Changes to a nanobody against a Microbacterium response regulator

The target was a response regulator transcription factor from Microbacterium, possibly just one domain of it.

Target sequence: MGASSPMIAVVIDDDAAERSSVIEVLARAGLAVHSVSPATAVESVRRYSPVVTVLSIDIPDIPDTDGFEIARRIRAESATYLVVLSTRSAQSDVILGYQSGADCYMTKPLRPLELRARVEAMLRRARRS

Starting nanobody, numbered sequentially along the chain: QVQLQESGGGLVQPGGSLRLSCAASGRTSGIFAMSWFRQAPGKEREFVATASWDGGETFYADSVQGRFTVSRDNAKNTVYLQMNSLKPEDTAVYYCAIAGFNPSGRPSRYWGQGTQVTVSS

The two are predicted to dock like this:
Amino acid sequence: MGASSPMIAVVIDDDAAERSSVIEVLARAGLAVHSVSPATAVESVRRYSPVVTVLSIDIPDIPDTDGFEIARRIRAESATYLVVLSTRSAQSDVILGYQSGADCYMTKPLRPLELRARVEAMLRRARRS
Amino acid sequence: QVQLQESGGGLVQPGGSLRLSCAASGRTSGIFAMSWFRQAPGKEREFVATASWDGGETFYADSVQGRFTVSRDNAKNTVYLQMNSLKPEDTAVYYCAIAGFNPSGRPSRYWGQGTQVTVSS
């Protein structure tokens, strides 16, 4: 008895190489990582109560609103630190990301050191709370 | 519990300025982000601005870029929105939001009650 459970991260990213890079960053930060599909994203966030959720909104052949809709649904149910990843760098897309509930919007290609720095800074605040 | 109270709203003429304040009370450790949203009558709440806890990264909606500035006073646990060159389109209830971790280490988000800004001749 007595050992605390690790903090949890959820990753939703259909690109295998990018997903692997995100998982490695989060695991090195000490998080227990659950990688899930877009279809189960909202249920998984509800189930796991993650401190960090990384969501790629670039769903092939589907309008932007589907990825942003997943973000809105996640935010409606969770206060998770929500990182949105996207190939879309237009200011209107970034605004829509924050409108949809993102705490951080990162354009692709993924910069693993930047993601690591943001996650570790956030986790330092969690440990001090 | 964290409680947020917005203030500084009011009636102002086009071209005028207001400074909104959002004072956080209660347990405020663990804050990692601050943001402002607004809601005009008959419209959905819309994003206005966000800032990282450190204040180094800010992002603004196109409609307010260059006119609004978010800032934070760490000593007072207060977030500000300086609004210059106000337009009738800025008329809305303004809400502050703070994201952080509660004492158990879990993410939490807190919303203020809102403060009315009316820009009218």
């Amino acid at each position: 008895m007595g050992a605390s459970s690790p903090m949890i991260a959820v990753v939703i990213d259909d690109d295998a190489a990018e997903r692997s890079s995100v998982i490695e960053v989060l695991a090195r930060a000490g998080l227990a990582v659950h990688s899930v599909s877009p279809a189960t994203a909202v249920e998984s966030v509800r189930r796991y109560s993650p401190v960090v959720t990384v969501l790629s909104i670039d769903i092939p052949d589907i309008p932007d609103t589907d990825g942003f809709e997943i973000a809105r649904r996640i935010r409606a149910e969770s206060a998770t630190y929500l990182v949105v990843l996207s190939t879309r760098s237009a200011q209107s897309d970034v605004i829509l990301g924050y409108q949809s509930g993102a705490d951080c919007y990162m354009t692709k290609p993924l910069r693993p050191l930047e993601l690591r720095a943001r996650v570790e800074a956030m986790l330092r605040r969690a440990r001090r709370s | 519990q964290v409680q947020l109270q917005e203030s500084g709203g009011g009636l102002v003429q086009p071209g005028g300025s207001l400074r909104l304040s959002c004072a956080a009370s209660g347990r405020t450790s663990g804050i990692f982000a601050m943001s402002w949203f607004r809601q005009a009558p008959g419209k959905e709440r819309e994003f206005v601005a966000t800032a990282s806890w450190d204040g180094g990264e800010t992002f603004y909606a196109d409609s307010v870029q260059g006119r609004f500035t978010v800032s934070r006073d760490n000593a007072k646990n207060t977030v500000y929105l300086q609004m210059n060159s106000l337009k009738p389109e800025d008329t809305a209830v303004y809400y502050c939001a703070i994201a952080g971790f509660n004492p158990s280490g879990r993410p939490s988000r807190y919303w203020g009650q809102g403060t009315q800004v009316t820009v009218s001749s």

All structures and binding effects described here were predicted by computation, and none was measured.

1. The double change W53Q and R109N was predicted to be strongly deleterious relative to the starting design, which served as the first template (the best design so far). In that template, W53 of CDR2 lay against target R125. R109 of CDR3 formed a salt bridge with target D103 and rested on target A79 and R75, despite sharing the latter's charge. The mutant could not be placed on the target with confidence. Losing an aromatic surface and a charge pair together may explain this, but their effects could not be separated.

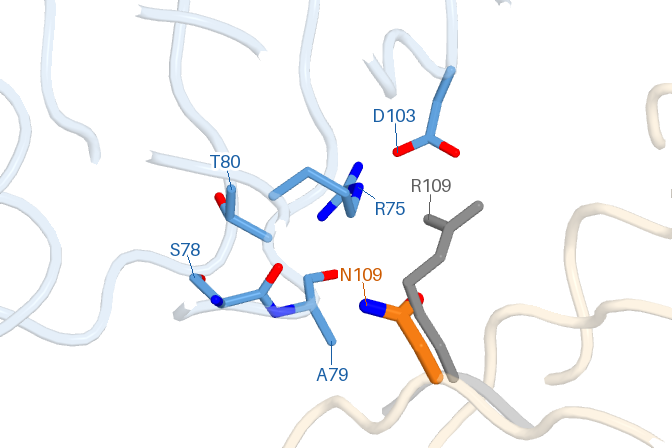
R109N near target R75, A79 and D103, with the mutant laid onto the earlier pose, the old side chain gray, the new one orange and target residues blue. These views use one predicted model apiece and draw its polar contacts as dashes; the text goes by what most predictions agree on, which may be fewer bonds.

2. G30S in CDR1 with A99R in CDR3 was computed to be highly unfavorable. Position 30 only grazed target R125 and S129 with either residue. The new R99 turned a faint contact with target D103 into a salt bridge and hydrogen-bonded to the backbone of target T80, but it also pressed against target A79 and the like-charged R75. Although binder P107 and R109 gained contacts, framework residues R45 and F47 lost their backbone hydrogen bonds to target Q99, and F47 left target Y98. The long arginine may have shifted the binder at the framework's expense.

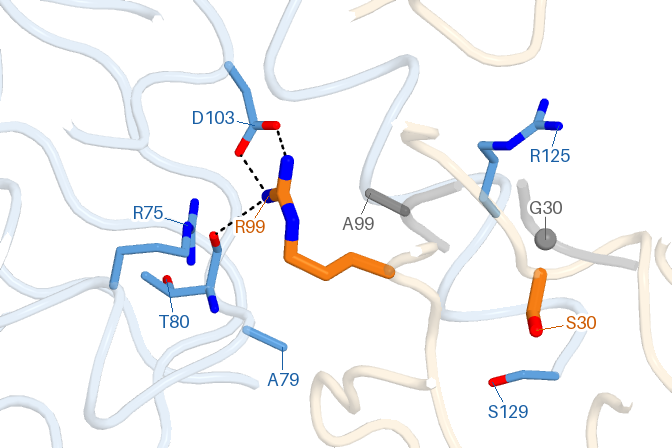
A99R and G30S, with target R75, A79, T80, D103, R125 and S129.

3. Combining G30T with E57Q was predicted to destabilize the complex. T30 stayed as marginal to the interface as the glycine had been. In CDR2, the salt bridge from E57 to target R118 became a hydrogen bond from neutral Q57. CDR3 also lost hydrogen bonds, from the N102 backbone to target S129 and from R106 to target S49. The missing charge pair was a plausible cause, though neither change was tested alone.

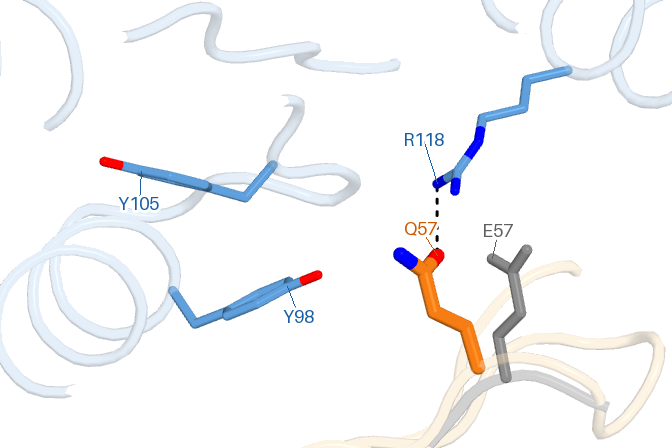
E57Q, with target Y98, Y105 and R118.

4. F32W was predicted to be beneficial, and this mutant became the template. Both rings at this CDR1 position sat against target Y81, in a strand, and M122, in a helix. The partners were unchanged, so the larger indole probably covered the same hydrophobic patch more fully. The backbone hydrogen bond from binder N102 to target S129 disappeared, evidently at a tolerable cost.

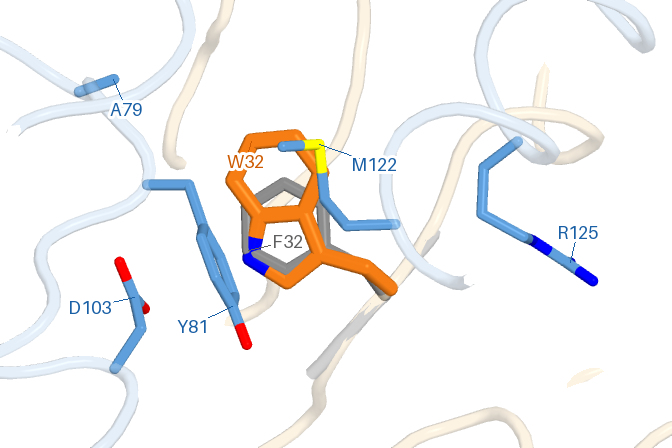
F32W, with target A79, Y81, D103, M122 and R125.

5. D54Q, in CDR2, was computed to be unfavorable. D54 had made no consistent contact with the target, whereas Q54 reached target A121, so the contacts did not explain the result. One possibility was that a negative charge suited the neighborhood of the target's arginine-rich final helix.

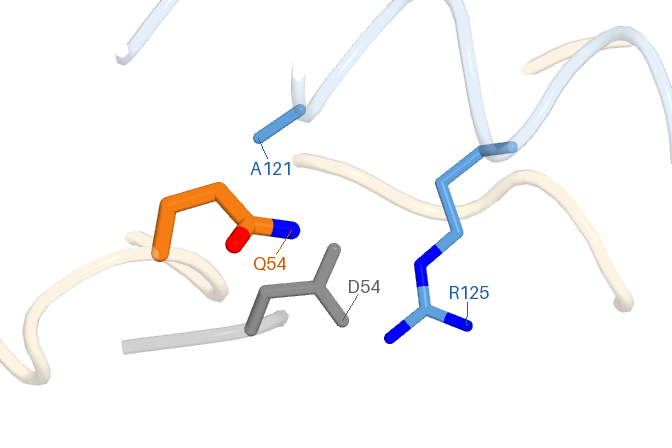
D54Q, with target A121 and R125.

6. The CDR3 change S108F was predicted to destabilize the complex severely. Like the serine, the phenylalanine merely brushed target A79, so its ring found no real partner. Elsewhere, binder F101 lost contact with target R125, and framework R72 of the binder came close to that same positive residue. The added bulk may have disturbed the loop and the way the binder sat.

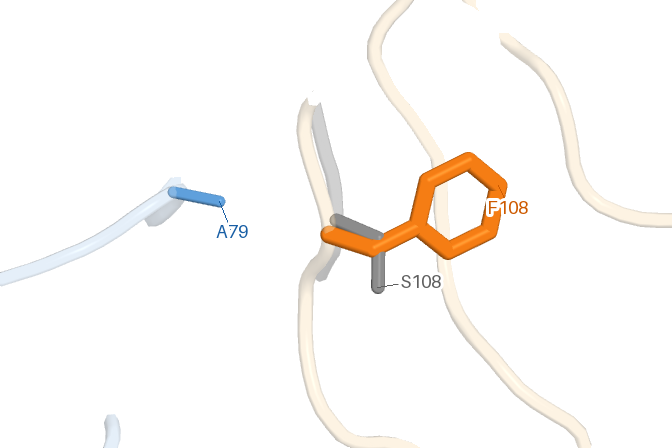
S108F, with target A79.

7. For the neighboring change P107A, the predicted effect was deleterious. The proline had nestled among target loop residues V51, A79 and T80, and alanine retained only A79. Binder F101 again lost target R125. The proline ring probably both filled this site and held CDR3 in shape.

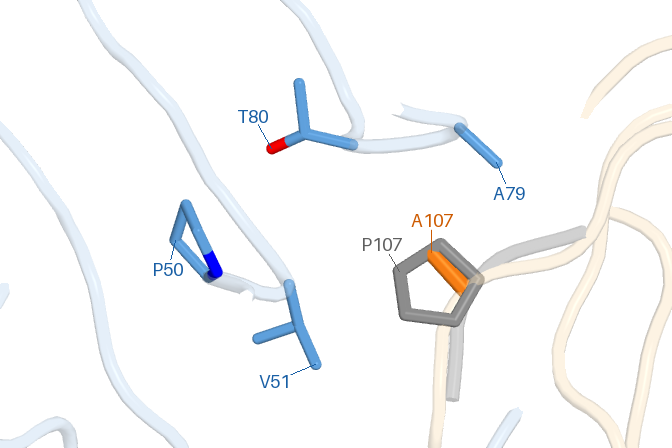
P107A, with target P50, V51, A79 and T80.

8. T50I was predicted to stabilize the complex and was carried forward alongside W32. This CDR2 position kept its contact with target Y98, and the isoleucine also reached target D103. Isoleucine shares threonine's branch at the beta carbon but replaces the hydroxyl with a larger nonpolar group, which likely made a better partner for the tyrosine ring.

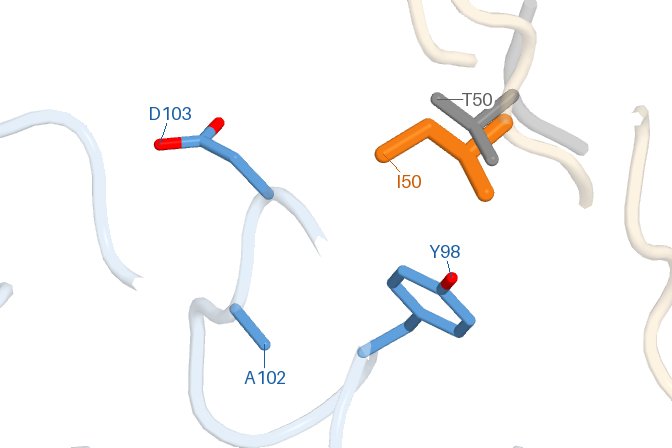
T50I, with target Y98, A102 and D103.

9. With W53P, the computed effect was highly unfavorable. The tryptophan's contact with target R125 vanished, and in the altered pose the proline made only a glancing contact with target D103. A flat aromatic ring can lie along an arginine side chain in a way that proline cannot. Proline may also have distorted the CDR2 backbone.

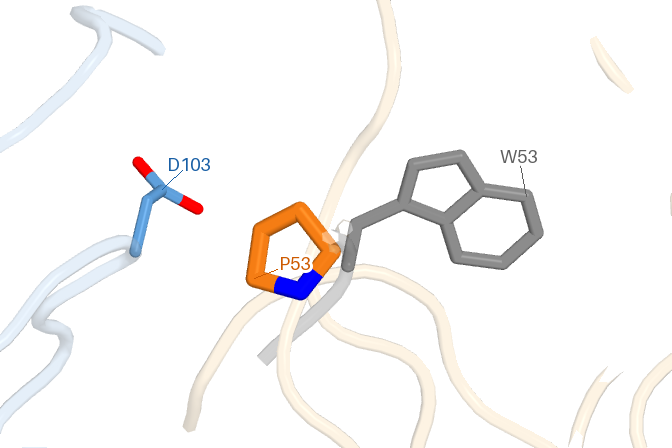
W53P and target D103, with the old binder laid onto the new pose.

10. I50L was predicted to be deleterious. Leucine still met target Y98 but no longer reached target D103. Because the two side chains are isomers, the difference pointed to shape: branching at the beta carbon seemed to fit better here than branching one carbon further out.

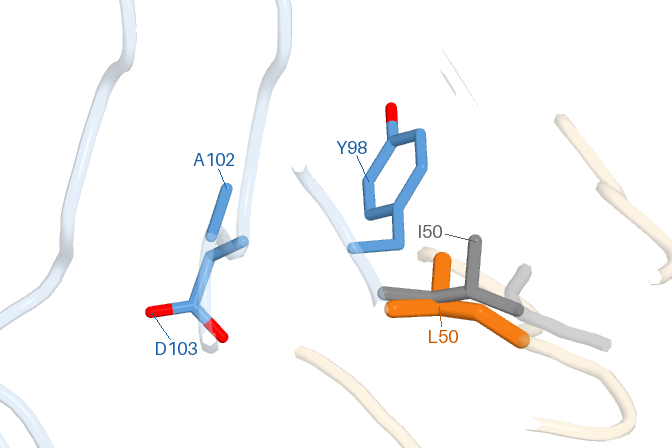
I50L, with target Y98, A102 and D103.

11. A large destabilization of the complex was predicted for P107T. The contacts with target V51, A79 and T80 were all lost, and in the new pose the threonine only skimmed target R75. Alanine had at least kept A79. A polar, branched residue probably matched neither the largely nonpolar site nor the backbone shape set by proline.

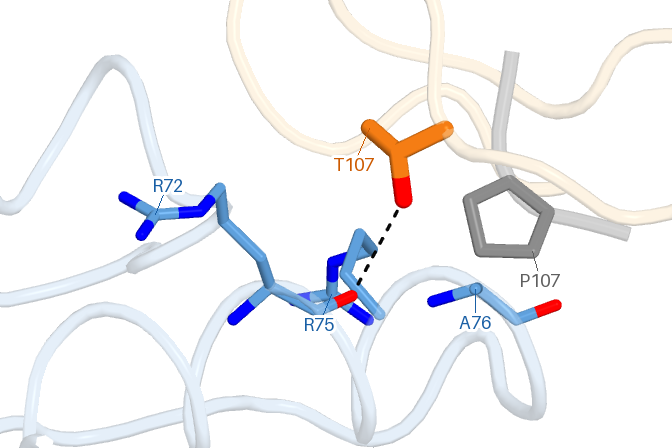
P107T near target R72, R75 and A76, with the old binder laid onto the new pose.

12. Together, the CDR2 changes W53Y and F59I were computed to be favorable, and both entered the template. Y53 kept an aromatic ring against target R125. F59 had spanned target Q91, V94, I95 and Y98 along a helix, whereas I59 touched only Y98. Binder D62 lost its hydrogen bond to target Q91 and its contact with I95, while binder F47 gained target I95 and binder D54 gained target Y81. The smaller side chains may have let the binder settle differently, but neither change could be credited alone.

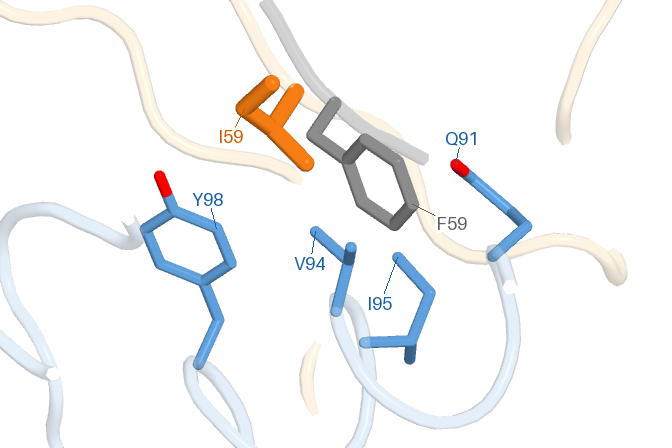
F59I, with target Q91, V94, I95 and Y98.

13. S29E, in CDR1, was predicted to be neutral, and the template was retained. The serine had rested against target R128, near the end of the chain. The glutamate made only fleeting contact with target R125 and S129 and formed no salt bridge despite the nearby arginines, suggesting an exposed position.

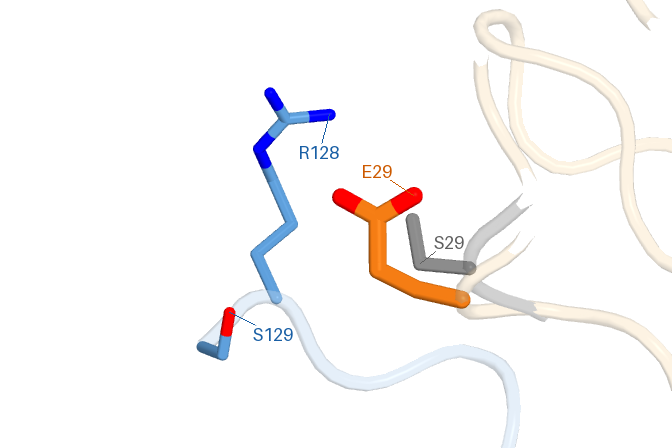
S29E, with target R128 and S129.

14. Pairing W32Y with the reversion I50T was predicted to destabilize the complex. In this template W32 touched target T80, Y81 and M122. Y32 kept Y81 but exchanged the others for target D103, while position 50 contacted target Y98 with either residue. Binder D54 lost target Y81 and R118, although binder D62 regained target I95 and binder R109 regained target A79. Both changes reduced nonpolar surface, and mutant 8 suggested a cost for the reversion, so the tyrosine's own share remained uncertain.

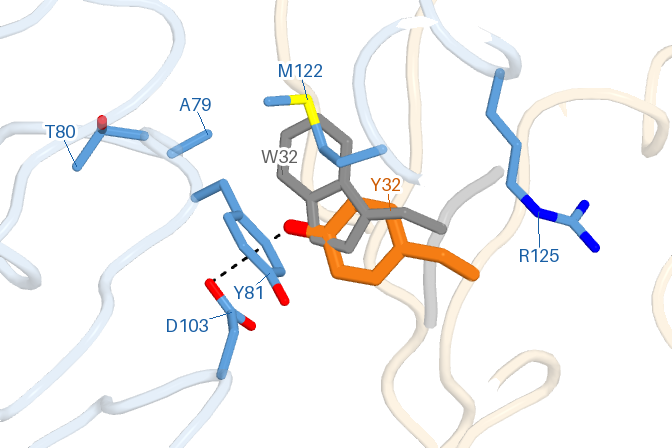
W32Y, with target A79, T80, Y81, D103, M122 and R125.

15. S29R was computed to be neutral and was not adopted. The arginine gave up the serine's close contact with target R128 and only brushed target R125, A126, R128 and S129. Since opposite charges gave much the same outcome, position 29 appeared to contribute little.

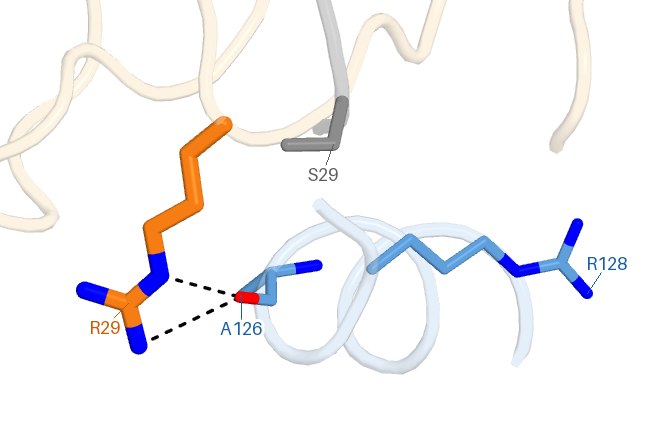
S29R, with target A126 and R128.

The best design overall was mutant 12, which carried F32W, T50I, W53Y and F59I. It was predicted to be far more favorable than the starting nanobody, and its interface was modelled with confidence.

Final sequence: QVQLQESGGGLVQPGGSLRLSCAASGRTSGIWAMSWFRQAPGKEREFVAIASYDGGETIYADSVQGRFTVSRDNAKNTVYLQMNSLKPEDTAVYYCAIAGFNPSGRPSRYWGQGTQVTVSS

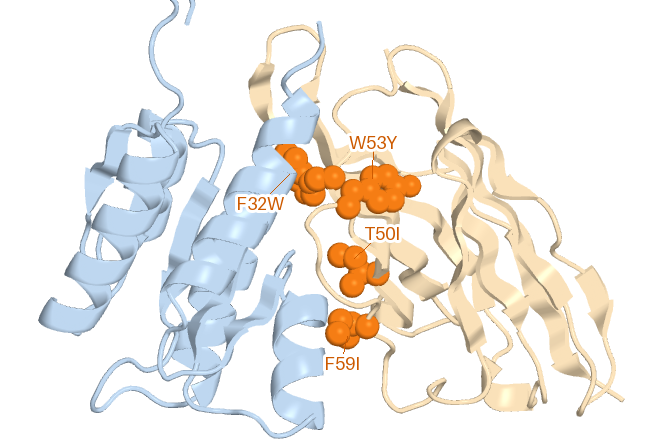
The whole final complex, with the target pale blue, the binder pale orange and the side chains that differ from the start as orange spheres.

The predictions favored a binder that covered the target's exposed nonpolar surfaces with well-fitted side chains. Target Y81 and M122 were best served by tryptophan at binder position 32, with binder F101 against target V51, M122, R125 and A126. Target R125 favored an aromatic residue at 53, and target V51, A79 and T80 favored proline at 107. Target Y98 preferred isoleucine at 50 and accepted it at 59, with framework F47 alongside. Around these, the final model held backbone hydrogen bonds to target Q99 and R125, and salt bridges from binder D54 to target R118 and from binder R109 to target D103.

The predictions argued against replacing P107, removing the aromatic ring at 53, or introducing leucine at 50, glutamine at 54 or phenylalanine at 108. Arginine at 99 and neutralizing E57 or R109 were also suspect, though each was seen only in a double mutant. Position 29 tolerated either charge without a predicted gain.